# Reading an antibody interface on aggregation factor core

The target is the aggregation factor core protein from Dinoroseobacter, or possibly one domain of it. The site is a patch of strands with neighbouring loops and a bit of helix.

Target sequence: MAIAFEESAPKDRFMIVYTGSCPLGPTEVVVDLDGSDGALVFDVAEGGPGVDVFQPVDVILGAEDIAAISEVKDGDRSVTIRFDRMMPMQHAAFTIDVDDTTGARPTVIAGAEINGAKARVLQAGGGVLEGTFGTDARARVAIPGCLS

Starting antibody Fv: VH: QVQLQQSDAELVKPGASVKISCKASGYTLTDYTMHWAKQKPEQGLEWIGYIRPDKGTTKYNEKFKGKATLTADKSSSTAYMQLNSLTSEDSAVYFCKRSDISHWGQGTTLTVSS VL: DIQMTQSPASLSVSVGETVTITCRASENAGDDVAWYQQKQGKSPQLLVYAADDLADGVPSRFSGSGSGTQYSLKINSLQSEDFGSYYCQHYYYDPLTFGGGTRLEIK

Folding the sequences together gives this model.
């Protein structure tokens, strides 16, 4: 599984690609900004009590394939995307604003502030699989191969 | 063996419609998304879109919206692409491919001629 | 849309030579780039995915490289069966687009 972050306007972008060769059952993908170099948080413009699903997330690719997205509050550090199944080469993408909270921003390459954040993949009955975002703003999560 | 068997070459007149089939064997059709591509001589490959056979959901390259319609029949393990209002610009080889990008159909040649 | 500019369009080389084919993406393709080989009258066959991952059963003389907007396919010690057409494709987001292709011919 590969997850990429791209700093963009009007909102930042996350891309999810399942690169394995066999279908997966129910799968959760978690983006966890904790430990990022920018001490990043999710920045939501609006989200009031009593809104059933006020998603600051705008799904720009694969909306038909996403079963649910976790509620994100301003200043939260994680978001969870749930799939009923994942098919090989399935793509999903969403936008959400991400704020650097370190207060000082030198000129850096796009997405370098996410270095150190985690991507996690959770499957029904399985353990947690994890990858770390690098300076290339990508996290790779090794999914056990589907041979035969 | 995983196989994607496409329907035979078609020779059709302008303004007609055609439906190209892609029969899947060696795996369960609903386990993978099915993509379609167009190849014209000298113009290379173009992505048309995909269908998710388990849900029937589709996504199209904007260029092919209204031209192509993708469907799937789980019971026959077959995906279909219908092309409408055919012109000479639609003359090409059309491929189905499984979403894991490693399995392609053999191609279906469409010739639109008056 | 991401456009893939592939070069060269054609190349005439001898068996045993080393060949490099390049693709430039008009914007960041996220390393979501595949390379295909296509023989005359056949369907494309996957060589490389994720920019640098070799597909199963592909000989080690093939390799992919690149990131961001610049990607390459390299063929070391060219064999007679390697002649044909080669295409790059990005699959970063819709629409998926292909490079214009490279026809590799025997000299």
């Amino acid at each position: 599984m590969a997850i990429a972050f791209e700093e963009s306007a009007p909102k930042d972008r996350f891309m999810i690609v399942y690169t394995g060769s066999c279908p997966l059952g129910p799968t959760e993908v978690v983006v966890d900004l904790d430990g990022s170099d920018g001490a990043l948080v999710f920045d939501v413009a609006e989200g009031g009590p009593g809104v059933d699903v006020f998603q600051p997330v705008d799904v720009i690719l694969g909306a038909e394939d996403i079963a649910a997205i976790s509620e994100v509050k301003d200043g939260d550090r994680s978001v969870t995307i749930r799939f009923d199944r994942m098919m090989p080469m399935q793509h999903a993408a969403f936008t959400i604003d991400v704020d650097d909270t370190t207060g000082a921003r030198p000129t850096v390459i796009a997405g370098a502030e996410i270095n150190g954040a985690k991507a996690r993949v959770l499957q029904a009955g399985g353990g947690v699989l994890e990858g770390t975002f690098g300076t290339d703003a990508r996290a790779r999560v090794a999914i056990p191969g589907c041979l035969s | 063996q995983v196989q994607l068997q496409q329907s035979d070459a078609e020779l059709v007149k302008p303004g007609a419609s055609v439906k190209i089939s892609c029969k899947a064997s060696g795996y369960t059709l609903t386990d993978y998304t099915m993509h379609w591509a167009k190849q014209k001589p000298e113009q290379g490959l173009e992505w048309i879109g995909y269908i998710r056979p388990d849900k029937g959901t589709t996504k199209y390259n904007e260029k092919f919206k209204g031209k192509a319609t993708l469907t799937a029949d789980k019971s026959s393990s077959t995906a279909y692409m219908q092309l409408n209002s055919l012109t000479s610009e639609d003359s090409a080889v059309y491929f189905c491919k499984r979403s894991d990008i490693s399995h392609w159909g053999q191609g279906t040649t469409l010739t639109v001629s008056s | 849309d991401i456009q893939m500019t592939q070069s060269p369009a054609s190349l005439s080389v001898s068996v045993g030579e080393t060949v490099t084919i390049t693709c430039r993406a008009s914007e960041n393709a996220g390393d979501d780039v595949a390379w295909y080989q296509q023989k005359q009258g056949k369907s494309p066959q996957l060589l490389v995915y994720a920019a640098d991952d070799l597909a199963d059963g592909v000989p080690s003389r093939f390799s992919g490289s690149g990131s961001g907007t610049q990607y390459s396919l390299k063929i070391n010690s060219l064999q007679s069966e390697d002649f044909g057409s080669y295409y790059c494709q990005h699959y970063y987001y819709d629409p998926l687009t292909f490079g214009g292709g490279t026809r590799l011919e025997i000299k």

Binder residues are marked HC (heavy chain) or LC (light chain) and numbered sequentially along each chain, not by an antibody scheme. Unmarked residues belong to the target. The site mixes nonpolar side chains (M15, L61, M87, P88, M89) with charged ones (D65, R85, R138, R140). All structures here are computed, and the outcomes are calculated from their interfaces rather than measured.

## The light-chain loops

Round 1. LC Y91, in CDR-L3, rests against M89 and H91, and its backbone hydrogen-bonds to H91. What does LC Y91I do?

Result: Predicted binding is about the same, and the tyrosine stays. Isoleucine keeps those contacts, and LC D32 gains a hydrogen bond to H91. A nonpolar side chain seems sufficient here, even without a ring.

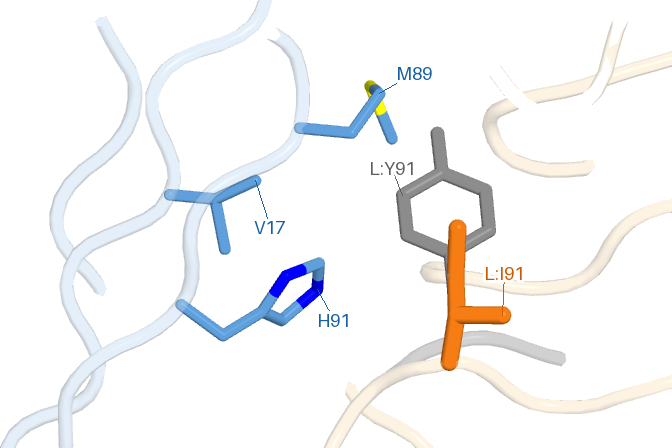
LC Y91I beside V17, M89 and H91, with the old side chain gray, the new one orange and target residues blue. Each close-up shows one of several predicted models, with close polar atoms joined by dashes; some don't hold up in repeat predictions, and the text doesn't count them.

Round 2. LC G30, in CDR-L1, hydrogen-bonds to R138 through its backbone, while LC Y93, in CDR-L3, lies against M15. How does LC G30F + LC Y93N fare?

Result: The calculation favors the pair, which enters the working design. LC F30 keeps the backbone bond and lies across A4, E6 and R138, while LC N93 has no steady contact. HC K55 gains a salt bridge to D65 and a hydrogen bond to the E64 backbone, and LC D31 pairs with R140. HC T57 stops packing against E64, and LC D94 against L61. The ring plausibly covers surface that glycine leaves bare, but neither edit is tested alone.

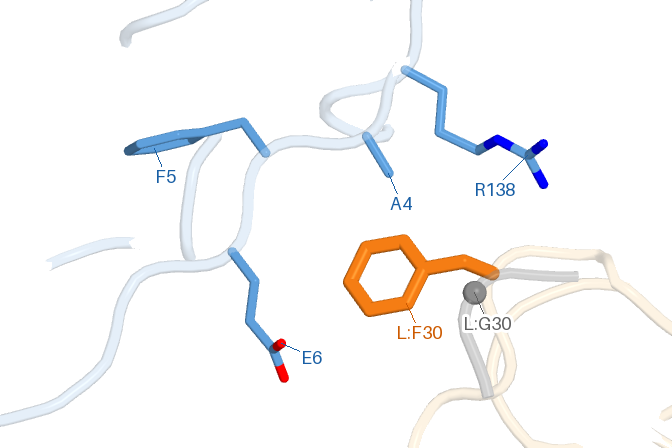
LC G30F with A4, F5, E6 and R138.

## The heavy-chain loops

Round 3. HC D31, in CDR-H1, touches P23 and forms a salt bridge with R85. What follows from HC D31T?

Result: Predicted binding is far weaker, and the edit is dropped. The model cannot place this variant reliably, so its contacts are unknown. Losing the negative charge opposite R85 is a likely cause.

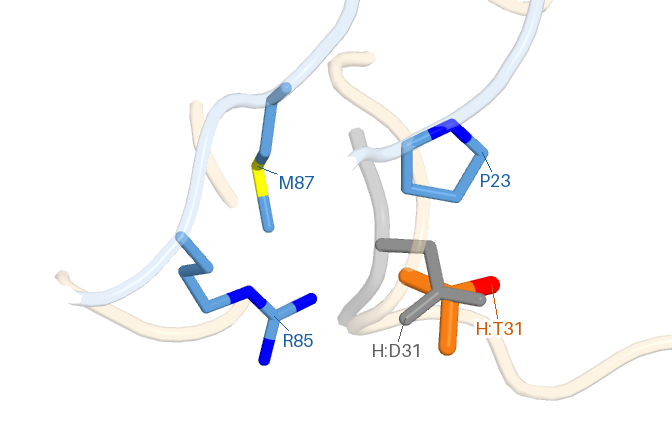
HC D31T with P23, R85 and M87.

Round 4. HC S99, in CDR-H3, hydrogen-bonds to the backbone of P88. What happens with HC S99I?

Result: The calculation strongly disfavors it, so serine stays. No dependable complex emerges. Isoleucine lacks the hydroxyl, and its branched bulk may not fit so near the target's main chain.

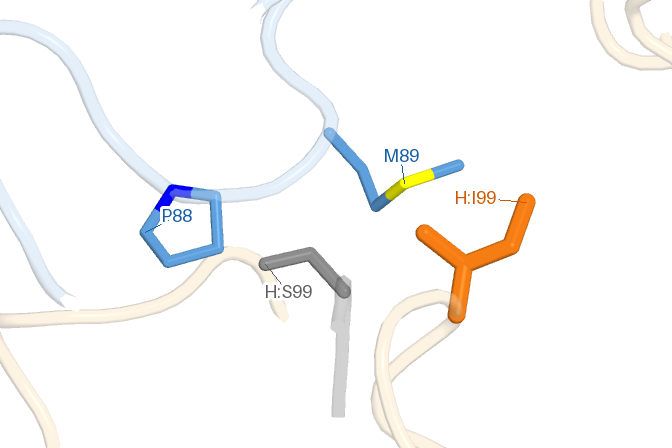
HC S99I with P88 and M89.

Round 5. HC D54, in CDR-H2, also forms a salt bridge with R85. What is the effect of HC D54E?

Result: The variant is expected to be a much weaker binder and is discarded. Its placement is uncertain. Glutamate keeps the charge but adds a methylene, which suggests that the acid's exact reach matters.

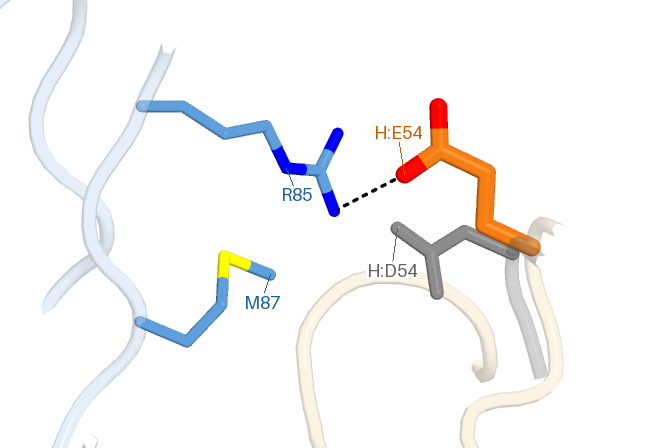
HC D54E with R85 and M87.

Round 6. HC R98, in CDR-H3, only grazes S21. How does HC R98I compare?

Result: By the model it is far less likely to bind, and arginine stays. The variant has no trustworthy pose, and so slight a contact does not explain the loss. The arginine might help shape its loop.

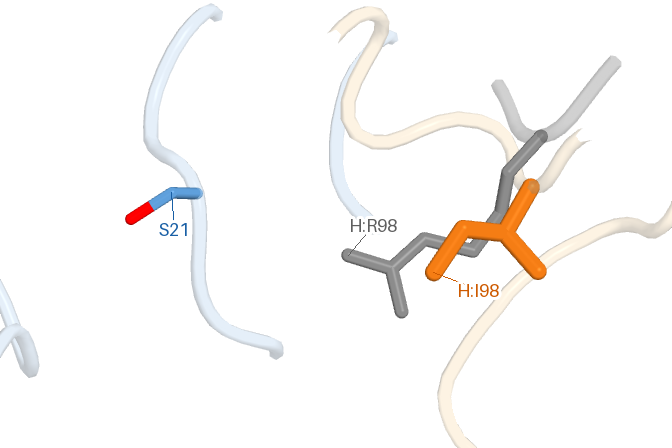
HC R98I with S21.

Round 7. HC S99 bonds to the P88 backbone, and LC D94, in CDR-L3, brushes L61. What about HC S99R + LC D94P?

Result: Predicted binding is much weaker, and neither edit is kept. The binding geometry is unresolved. Arginine, like isoleucine, may be too large to replace this serine, though proline could also distort CDR-L3.

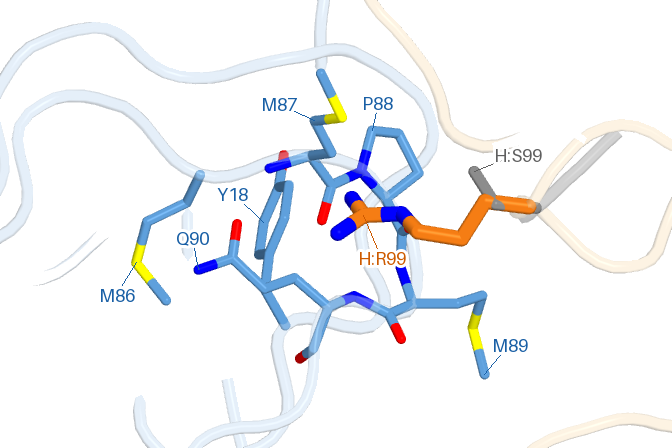
HC S99R, laid onto the earlier design's pose, with Y18, M86, M87, P88, M89 and Q90.

Round 8. HC R52, in CDR-H2, forms a salt bridge with D65 on the helix. What does HC R52P do?

Result: It is heavily disfavored by the calculation and set aside. The model finds no convincing arrangement. Proline removes the charge and restricts the backbone, and either could be responsible.

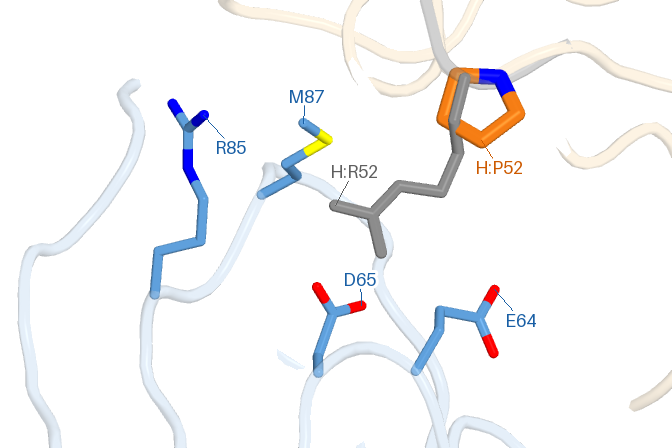
HC R52P, laid onto the earlier design's pose, with E64, D65, R85 and M87.

Round 9. HC T30, in CDR-H1, makes only glancing contact with R85 and M87. How does HC T30L fare?

Result: Predicted binding is essentially unchanged, so threonine remains. Leucine hydrogen-bonds to R85 through its backbone, as threonine does in the starting design, so the side chain apparently adds little.

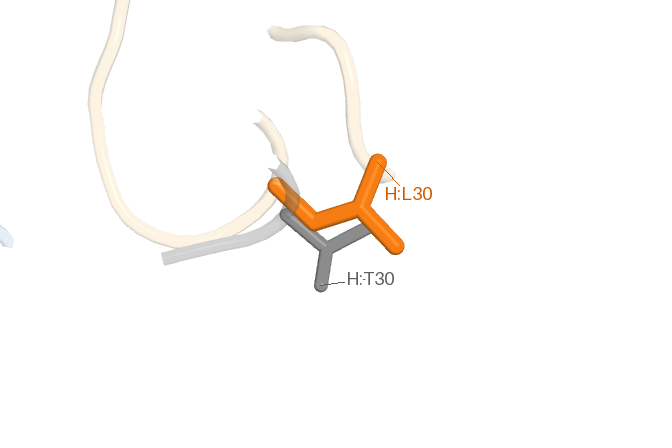
HC T30L, with no target residue near enough to draw.

## Loops and framework across both chains

Round 10. LC D31, in CDR-L1, forms a salt bridge with R140, while LC D52, in CDR-L2, has no consistent contact. What comes of LC D31E + LC D52R?

Result: A far weaker binder is expected, and both aspartates stay. The complex cannot be modelled with confidence. A longer acid may misalign the bridge, or the new arginine may repel R138 and R140; the two effects cannot be separated.

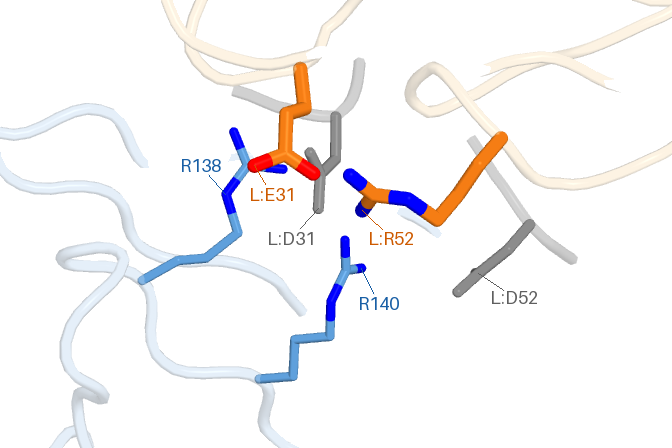
LC D31E + LC D52R with R138 and R140.

Round 11. HC T33, in CDR-H1, just reaches M87. What happens with HC T33I?

Result: Predicted binding is stronger, and the edit joins the working design. Isoleucine nestles against M87 and Q90. Elsewhere, LC Y92 meets A4, and LC D31 comes near the like-charged D136. Isoleucine keeps threonine's branching but is larger and nonpolar, which probably suits the methionine.

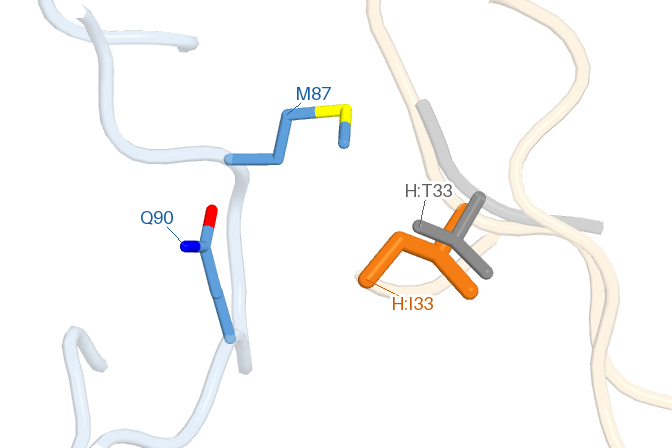
HC T33I with M87 and Q90.

Round 12. LC Y49, a framework residue, makes no lasting contact with the target. What is the effect of LC Y49L?

Result: The variant is more likely to bind, by the model, and is carried forward. Leucine merely brushes T19, so the contacts hardly explain the gain. A smaller side chain may let nearby loops settle.

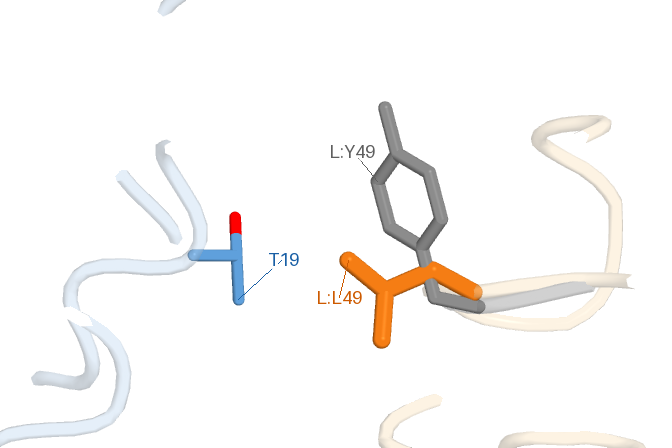
LC Y49L with T19.

Round 13. HC Y32, in CDR-H1, hydrogen-bonds to the S21 backbone and lies against P23 and P88, while HC D54 pairs with R85. How does HC Y32P + HC D54K compare?

Result: The calculation strongly disfavors the pair, and the working design stands. No reliable pose is found. Proline gives up the aromatic ring and hydroxyl, and lysine puts a positive charge near R85. Either could account for the loss.

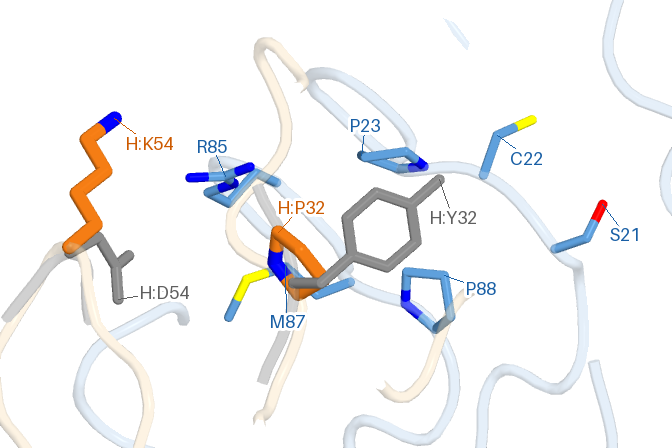
HC Y32P + HC D54K, laid onto the earlier design's pose, with S21, C22, P23, R85, M87 and P88.

Round 14. LC D94, in CDR-L3, now has no steady partner on the target. What does LC D94Y do?

Result: It is expected to be a stronger binder and is kept. Tyrosine lies against L61 and H91 and hydrogen-bonds to H91. LC N93 now touches M15, and HC R52 sits near the like-charged R85. The ring probably reaches nonpolar surface that the short acid cannot use, while still offering the histidine a polar partner.

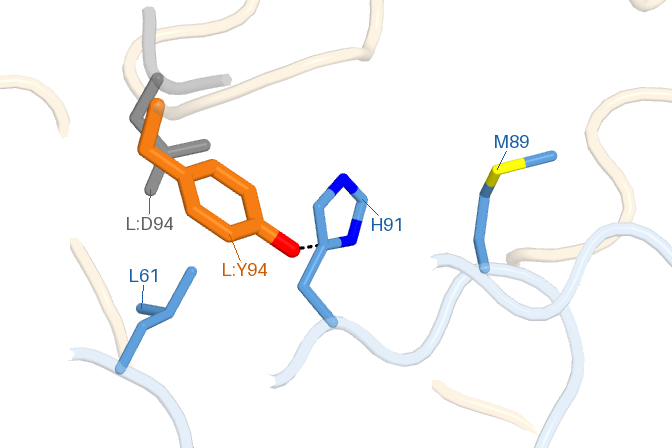
LC D94Y with L61, M89 and H91.

## The whole interface

The best design carries HC T33I + LC G30F + LC Y49L + LC Y93N + LC D94Y, and its predicted binding is far stronger than the starting design's.

Its sequence: VH: QVQLQQSDAELVKPGASVKISCKASGYTLTDYIMHWAKQKPEQGLEWIGYIRPDKGTTKYNEKFKGKATLTADKSSSTAYMQLNSLTSEDSAVYFCKRSDISHWGQGTTLTVSS VL: DIQMTQSPASLSVSVGETVTITCRASENAFDDVAWYQQKQGKSPQLLVLAADDLADGVPSRFSGSGSGTQYSLKINSLQSEDFGSYYCQHYYNYPLTFGGGTRLEIK

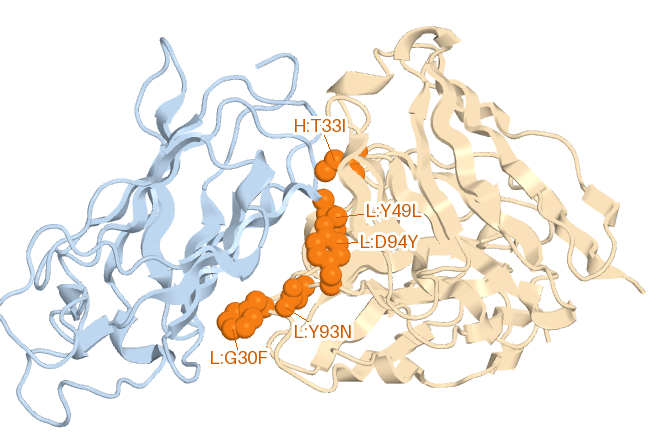
The final complex, with the target pale blue, the binder pale orange and side chains that differ from the start as orange spheres.

The predictions favor a heavy chain that keeps its polar contacts: aspartates HC D31 and HC D54 facing R85, basic HC R52 and HC K55 facing D65, and aromatic HC Y32 and small HC S99 bonding to target backbone. In the final model, the light chain also supplies acids, with LC D31 and LC D32 at R138 and LC D52 and LC D53 at R140.

They also favor nonpolar or aromatic side chains where contact is sparse: HC I33 at M87, LC Y94 at L61 and H91, and LC F30 at A4 and E6, the last tested only together with LC N93. Leucine is preferred at LC 49 for unclear reasons, while LC 91 tolerates isoleucine and HC 30 leucine.

By the model, the changes to avoid are removing the HC D31 charge, lengthening HC D54, putting bulk at HC S99, and the edits HC R98I and HC R52P. The other loop prolines, and positive charges placed near the target's arginines, are suspect too, though they appear only in paired edits.